An isoleucine sits in a loop of this bacterial aminopeptidase directly after two glutamates, placing a greasy side chain beside a patch of negative charge.

Target sequence: MQETTRHLKKWISLPGLSGAEAPLREAIQAAWKPLTDEISASAMGSLHALKKGSGPSPRPSIMVSTHMDAIGLMVSAVEQEWLRVTQIGWVDARILPGQPVLVHAQRDLPGVVVQPAAHLLPPSEQDGPVSLDQLLVDTGLPAAELQELVSVGDFISFSQPWMDLAGETLAGHSLDNRASVAALTHCLEILQTREHAWDVWAVASVQEEIGHFGAATSAYQLRPSLAMAVDVTFATGPGTADPNTFALKSGPALGWSPVLHPALFQRVRAAAERLEIPYSKEIMTGLTHTDADDLQVAAEGIPTMLVSIPLRYMHTPVEVVALKDIERTGRLLAEFICQLDPNALETITWDE

Starting binder, a 91-residue minibinder: SRLTNRRLVKRVVIRDEDGNIVVAKVYDDGKVLVAVFEEDGVKIIASYGNKLKDALKVVKEQLERFKDDPKFAKLLKRRIKQLKKLEEALR

Predicted complex (target, then binder):
Amino acid sequence: MQETTRHLKKWISLPGLSGAEAPLREAIQAAWKPLTDEISASAMGSLHALKKGSGPSPRPSIMVSTHMDAIGLMVSAVEQEWLRVTQIGWVDARILPGQPVLVHAQRDLPGVVVQPAAHLLPPSEQDGPVSLDQLLVDTGLPAAELQELVSVGDFISFSQPWMDLAGETLAGHSLDNRASVAALTHCLEILQTREHAWDVWAVASVQEEIGHFGAATSAYQLRPSLAMAVDVTFATGPGTADPNTFALKSGPALGWSPVLHPALFQRVRAAAERLEIPYSKEIMTGLTHTDADDLQVAAEGIPTMLVSIPLRYMHTPVEVVALKDIERTGRLLAEFICQLDPNALETITWDE
Amino acid sequence: SRLTNRRLVKRVVIRDEDGNIVVAKVYDDGKVLVAVFEEDGVKIIASYGNKLKDALKVVKEQLERFKDDPKFAKLLKRRIKQLKKLEEALR
Repeated sequence: MQETTRHLKKWISLPGLSGAEAPLREAIQAAWKPLTDEISASAMGSLHALKKGSGPSPRPSIMVSTHMDAIGLMVSAVEQEWLRVTQIGWVDARILPGQPVLVHAQRDLPGVVVQPAAHLLPPSEQDGPVSLDQLLVDTGLPAAELQELVSVGDFISFSQPWMDLAGETLAGHSLDNRASVAALTHCLEILQTREHAWDVWAVASVQEEIGHFGAATSAYQLRPSLAMAVDVTFATGPGTADPNTFALKSGPALGWSPVLHPALFQRVRAAAERLEIPYSKEIMTGLTHTDADDLQVAAEGIPTMLVSIPLRYMHTPVEVVALKDIERTGRLLAEFICQLDPNALETITWDE
Repeated sequence: SRLTNRRLVKRVVIRDEDGNIVVAKVYDDGKVLVAVFEEDGVKIIASYGNKLKDALKVVKEQLERFKDDPKFAKLLKRRIKQLKKLEEALR
């Protein structure tokens, strides 16, 4: 777990926005290469790492998908000395003013997210909530130089350094979903010394809204017998009693939804109980809005499960996770995988 | 930039039928980035890992799979129109 934590801290120091994952993919590949038997990238840029099982050939396989891409901003206009921005993914604008960023233009430019003083805004905007269209990025450059270097469509990544908080918690950007990549990496470390019958495809997927479903296209290519998505979920925050939030350090949240397979839920829950790790049940009435949605419908339909890590302040540059929840998730994945005997598919049927 | 060693060779900006700005960047290996500026943020509908025709093929395959979800099917049809309009503009 110490090595995995060092990797995570490196990964959340790198850019890796949706559509621009290459620097992060290279770092994850370096970590997974010594833990797996084969490693490659898909045509769309998803990372595929095979850890071979010890069962009789032909071996069934499980694909474990974690998305490596993160939220960020994109230049929507260059206006005099400032950049207008829009969001990549959904970004909570309330915490953006004052955040350091890196503008990926002809060269990388440091910048800061700023908001004009309220009295300088049109009257219709003076008393409303902070909105993304009111925010600007200031690079310090004069207008002529800025317009030469920066174009509409240039990526902007958050550059706030990670921070160790008290209570073995980590703060930083892009913990959604690099915390899950870390949990999968820990799983692969445990599997170095544990026998498992099935082949394991560890996947760091790229996220695409419509045409670049990294998880879906990987599932078509790899044709796994089972799929698991690992993602983050909303941790309980101050003043909330929402039953769909989960305390930090409370362990993984096990997904329950019409698109997830109930036999896999039972197997993951049994693994958590065997390990004596705390866990929660995350009930969703429909789509999960994770890679699991795409994995479930890939090819002829793949039995799919979702395990999620509690994360505070989701979709901000200052997310927070408990390192113990990452560790527990990695142990849970390894135990679940090791309990897949060669004939486990006979009990995982669509007619359950 | 730090994000890629690819050299940008062409940039195209169009508007779709709904007035959304669609940006395509074409790199020296023929791969593309396609971004759609929507009211709630930018959507990346093709990334450095594919060419425009590959992105179009994937979206068409997804439409076939999700034809029974009216909201998602409508979105995928819109993406196909956007990608086809970019294909014309890049000729």

That isoleucine is the target's I210, and the glutamates are E208 and E209. Every structure and binding outcome here is computed, and none is measured. Swaps are always in the binder, and each mutant is compared with the parent, the best design up to that point.

## Mutant 1

Predicted affinity for K25N + I45K goes down. In the parent, K25 on strand 2 forms a salt bridge with target D154 and a hydrogen bond to the G153 backbone, while I45 on strand 4 rests against target I210. The mutant cannot be placed reliably. Losing a charge pair and putting lysine against a nonpolar neighbor are both plausible costs.

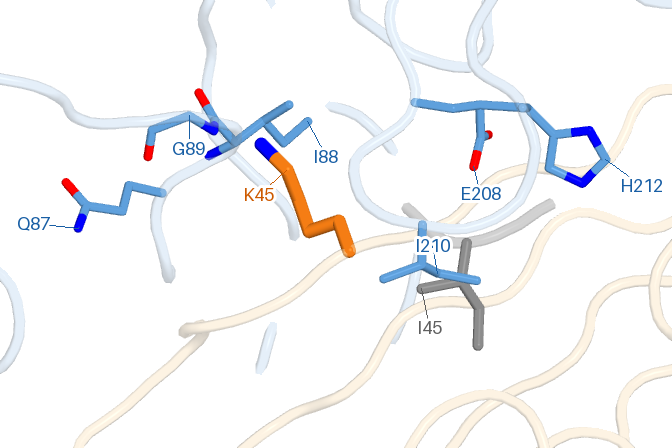
I45K, laid onto the parent's pose near target I88, E208 and I210, with the old side chain gray, the new one orange and target residues blue. These views use one predicted model apiece and draw its polar contacts as dashes; the discussion ignores those that don't recur across predictions.

## Mutant 2

The verdict on R2K + L3I + F37Y + F72L is a predicted weaker binder. Its pose is uncertain, so only the old contacts offer clues. In the N-terminal loop, R2 makes a backbone hydrogen bond with target D108, and L3 nestles among target P15, H104 and F155. F37 on strand 3 covers target M74, S76, T86 and V152, and F72 on helix 2 meets target F213. The swaps are conservative, but together they may spoil the fit.

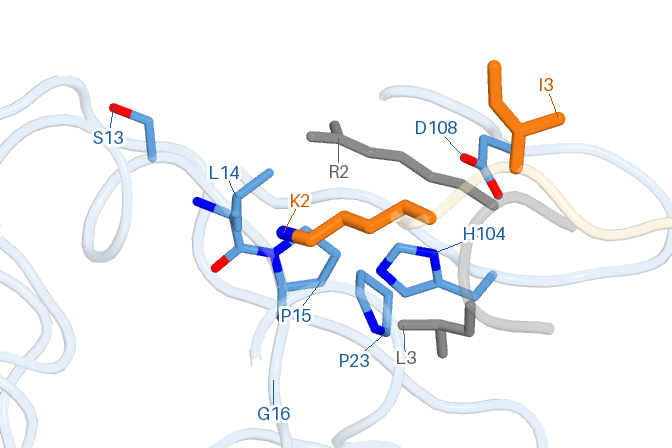
R2K and L3I, laid onto the parent's pose near target P15, H104 and D108.

## Mutant 3

What L3M + K25V does is sharply reduce predicted binding. No dependable pose emerges. Methionine is more flexible than the leucine lying against target P15, H104 and F155, and valine cannot pair with target D154. Like K25N, it removes a positive charge, though neither is tested alone.

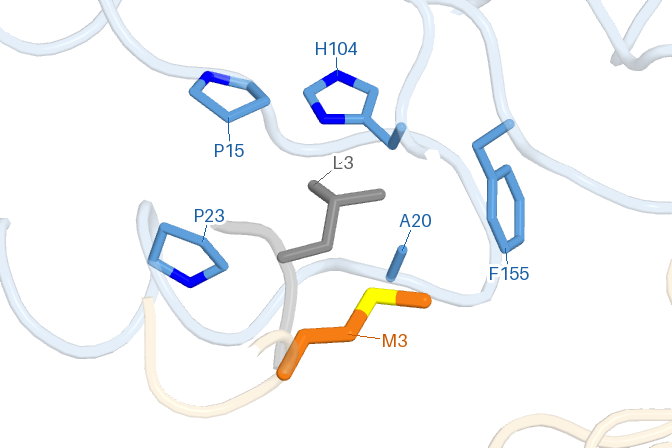
L3M, laid onto the parent's pose near target P15, H104 and F155.

## Mutant 4

Introduce R2I + F37V + S47A and predicted binding declines. The model finds no placement it trusts. Valine probably covers less of the target's M74 patch than phenylalanine does. The other swaps strip polar groups from loop residues beside target D108 and G19.

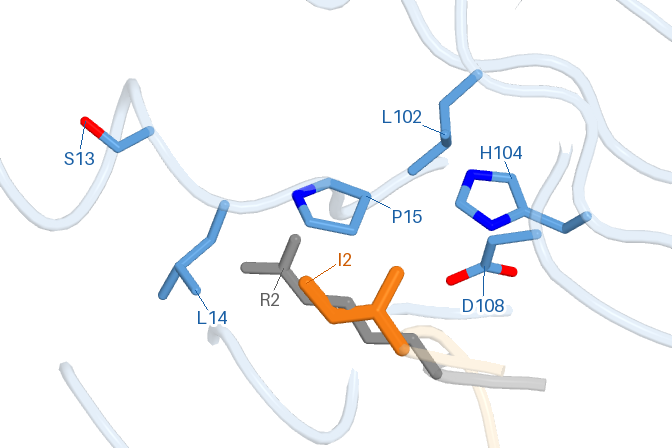
R2I near target P15, H104 and D108.

## Mutant 5

Predicted affinity for E39P + K51N rises sharply. Neither loop position holds a steady contact with the target before or after, so contacts do not explain the gain. Proline might stiffen the turn between strands 3 and 4, but its effect cannot be separated from that of K51N. This mutant becomes the parent.

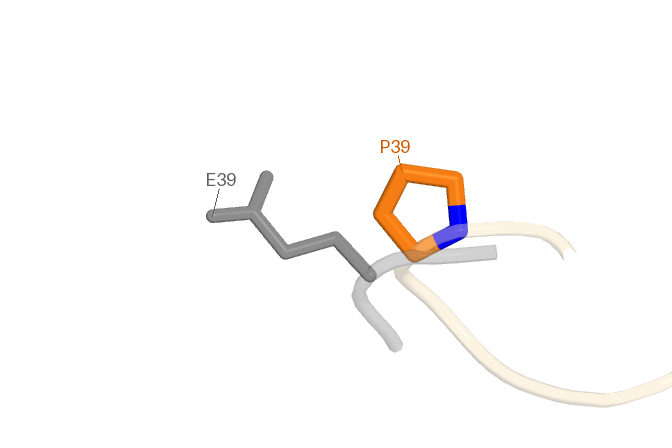
E39P, with no target residue close enough to draw.

## Mutant 6

For G49P + N50K + F72Y, the prediction is a much weaker binder. Loop residues P49 and K50 find no steady partner, whereas N50 grazed target A43. Y72 gains a hydrogen bond to the target's G211 backbone but gives up F213, and binder S47 loses its hydrogen bond to target E208. The new bond apparently fails to offset these losses.

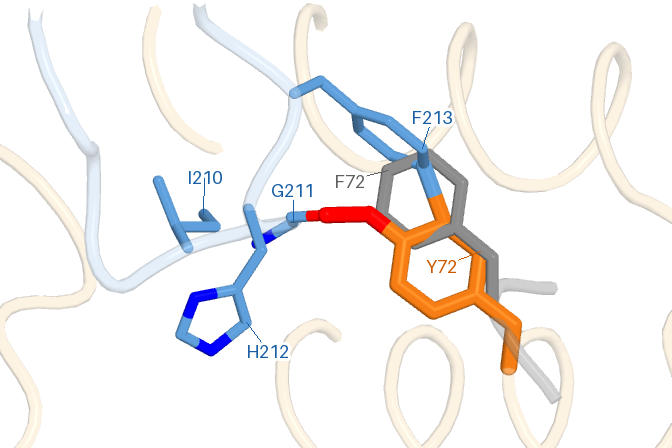
F72Y near target I210, G211 and F213.

## Mutant 7

The net effect of F37L + Y48P + G49N + F72Y is to boost predicted binding. The swapped residues themselves lose ground. L37 keeps target M74 and S76 but drops T86 and V152, position 48 leaves target F155, and Y72 has no steady contact. P48 and N49 only brush the target around A43.

The pose shifts, however. Binder N5 gains a hydrogen bond to target E26, and binder R11 reaches target S151 and the V152 backbone, while binder K25 and I44 shed some contacts. The benefit may come from this reseating. All four swaps carry forward.

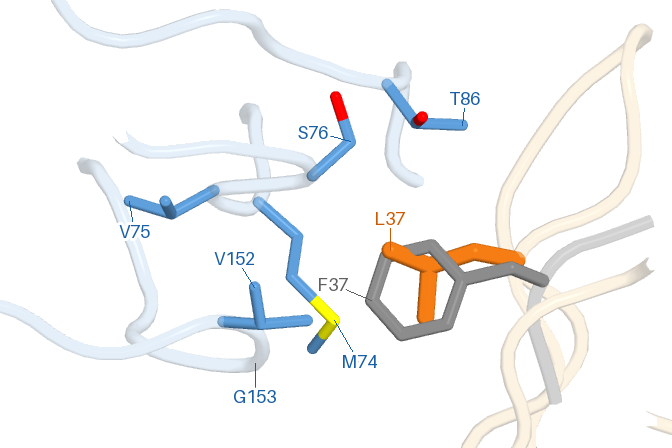
F37L near target M74, S76, T86 and V152.

## Mutant 8

With S1A + R2S + L3I + L37P comes a steep decline in predicted binding. The pose is unresolved. Proline lacks the backbone NH used in strand pairing, so it may distort strand 3 where L37 meets target M74 and S76. The other swaps alter the loop that lies along target P15, H104 and D108.

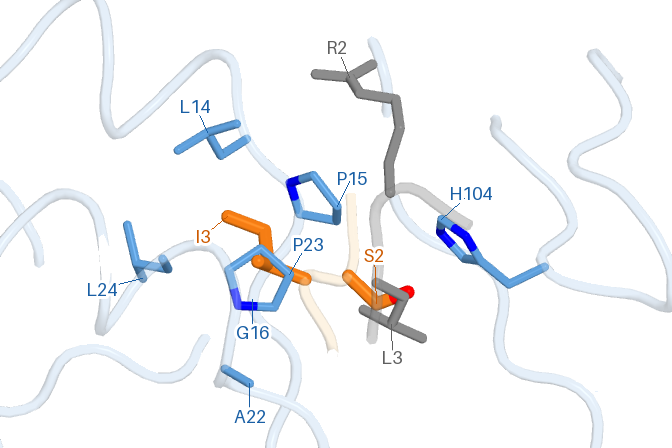
R2S and L3I, laid onto the parent's pose near target P15, P23 and H104.

## Mutant 9

Predicted affinity for N49P + N50K + V59A goes up. Faint loop contacts become firm: P49 settles against target A43, and K50 lies along target M44 and forms a salt bridge with E208. Lysine suits this spot, with a nonpolar stem for the methionine and a charged tip for the glutamate. On helix 1, A59 touches target I210, which valine did not steadily do. Binder Y72 now meets target F213, and binder V23 replaces I21 against target V152.

P49, K50 and Y72 also appear together in mutant 6, so their value seems to depend on the surrounding residues and the pose. This mutant is the new parent.

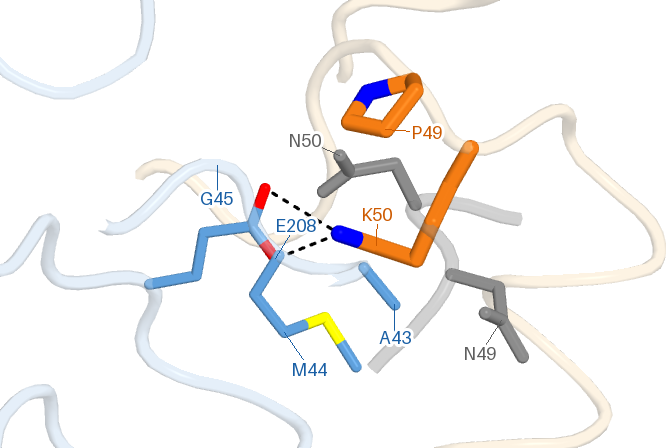
N49P and N50K near target A43, M44 and E208.

## Mutant 10

R2M + V42L + K50F + R79Q is judged a far weaker binder in the prediction. It has no trustworthy pose. K50F and R79Q, the latter on helix 2, remove the charges that pair with target E208 and E209. Leucine may also crowd the spot on strand 4 where V42 fits against target M74, T86, Q87 and I88. R2 only grazes target P23 in the parent.

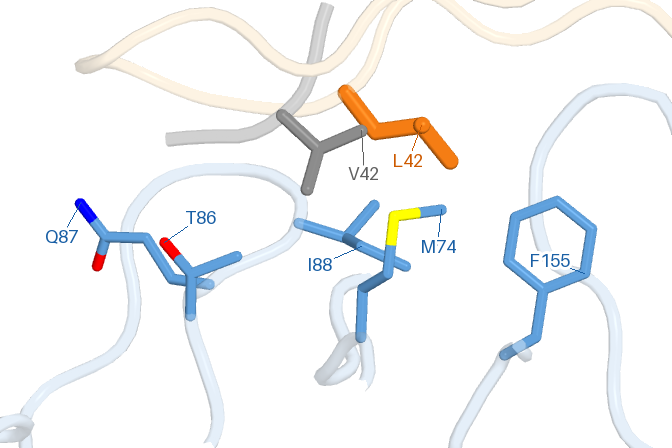
V42L near target M74, T86, Q87 and I88.

## Mutant 11

S1L + I44N + A55Y greatly reduces predicted binding. On strand 4, I44 rests against target S18 and shares a backbone hydrogen bond with E209. Asparagine loses both and bonds to the target's I210 backbone instead. L1 picks up target L14, while Y55 on helix 1 finds no partner. Binder I45 and S47 gain contacts, but R11 loses target V152 and D154, and P49 leaves target A43. A polar residue at 44 may unsettle the sheet's seating.

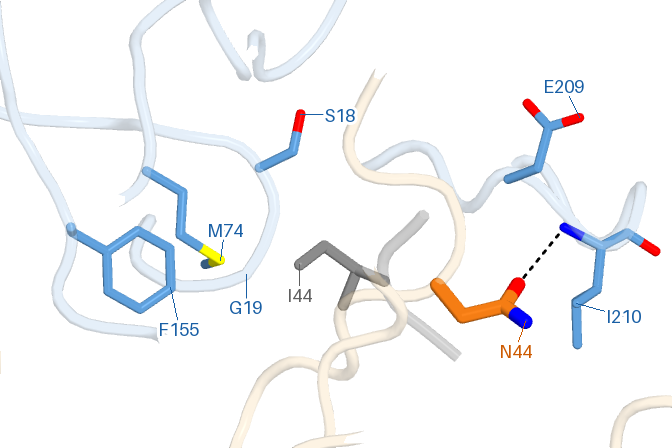
I44N near target S18, E209 and I210.

## Mutant 12

Introduce L33M + P48Y + A59V + Y72F and predicted binding drops. Y48 adds a hydrogen bond to the target's G19 backbone, and binder L3 reaches target P23, but packing thins elsewhere. M33 on strand 3 keeps target F155 and loses G19, V59 leaves target I210, and F72 leaves target F213. Binder V23 and P49 also lose contacts. These small losses probably add up.

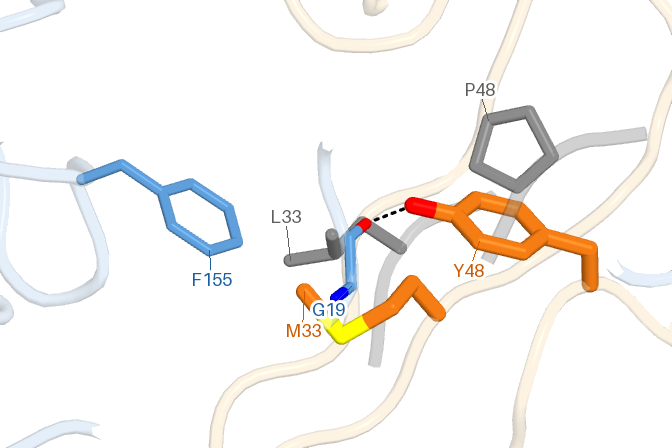
L33M and P48Y near target G19 and F155.

## Mutant 13

Predicted affinity for D40R + A55E falls steeply. The contacts do not explain it: loop position 40 keeps its backbone hydrogen bond with target Q87, and position 55 has no steady contact either way. Both swaps change charge and could affect the binder's own structure.

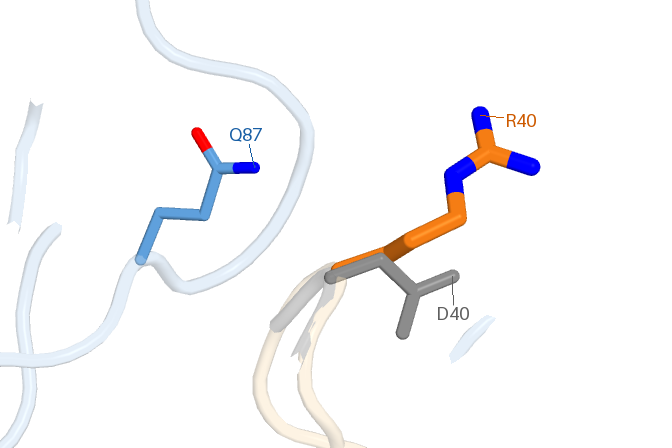
D40R beside target Q87.

## Mutant 14

The predicted verdict on I45A + R79Y is a badly impaired binder. Both parent residues press against target I210, and R79 also forms a salt bridge with E209. Neither replacement holds a steady contact, and binder P49 slips off target A43. Alanine is probably too short to reach, and tyrosine lacks the charge to pair with glutamate.

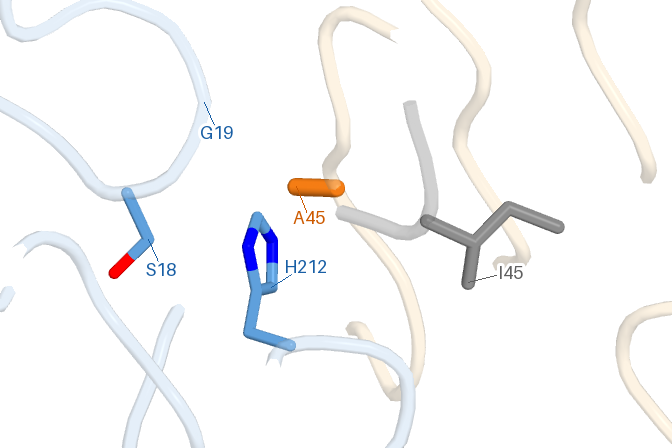
I45A, with the parent laid onto the new pose, near target S18, G19 and H212.

## Mutant 15

What R11K + L33M + V42R does is cut predicted binding sharply. Its placement is unreliable. R11 on strand 1 touches target S151, bonds to the V152 backbone and pairs with D154, a network that lysine's single amino group may not sustain. M33 again replaces the leucine against target G19 and F155. R42 puts a long, charged side chain where valine fits against target M74 and I88.

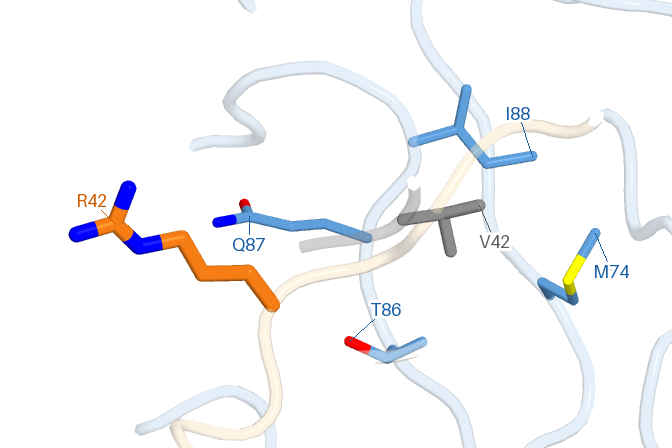
V42R, laid onto the parent's pose near target M74, T86, Q87 and I88.

## What the target wants

Mutant 9 is the best design overall, with a confidently modelled interface and much stronger predicted binding than the start. It carries F37L, E39P, Y48P, G49P, N50K, K51N, V59A and F72Y.

Final sequence: SRLTNRRLVKRVVIRDEDGNIVVAKVYDDGKVLVAVLEPDGVKIIASPPKNLKDALKVAKEQLERFKDDPKYAKLLKRRIKQLKKLEEALR

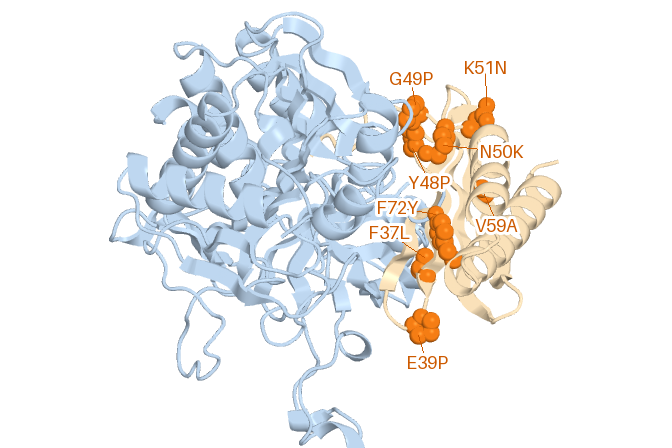
The final complex, with the target pale blue, the binder pale orange and side chains that differ from the start as orange spheres.

Every mutant combines swaps, so preferences at single positions are inferences. The predictions favor nonpolar cover for the target's I210 from binder I45, A59 and L76, with an aromatic residue at 72 beside target F213. They favor positive side chains facing the target's acids: binder K50 for E208, R79 for E209 and R11 for D154, with K25 bonding to the target's G153 backbone.

On the sheet, they favor compact nonpolar residues. Binder L37 and V42 cover target M74 and T86, and L33, joined by loop residue L3, covers target F155. Binder V42 and I44 make backbone hydrogen bonds with target Q87 and E209. Proline is favored in the loops at 39, 48 and 49, given the accompanying swaps.

The predictions argue against proline within strand 3, charged or polar residues at 42, 44 and 45, and removal of the positive charges at 25, 50 and 79. They also suggest caution at 40 and 55, where swaps can be costly without changing any contact.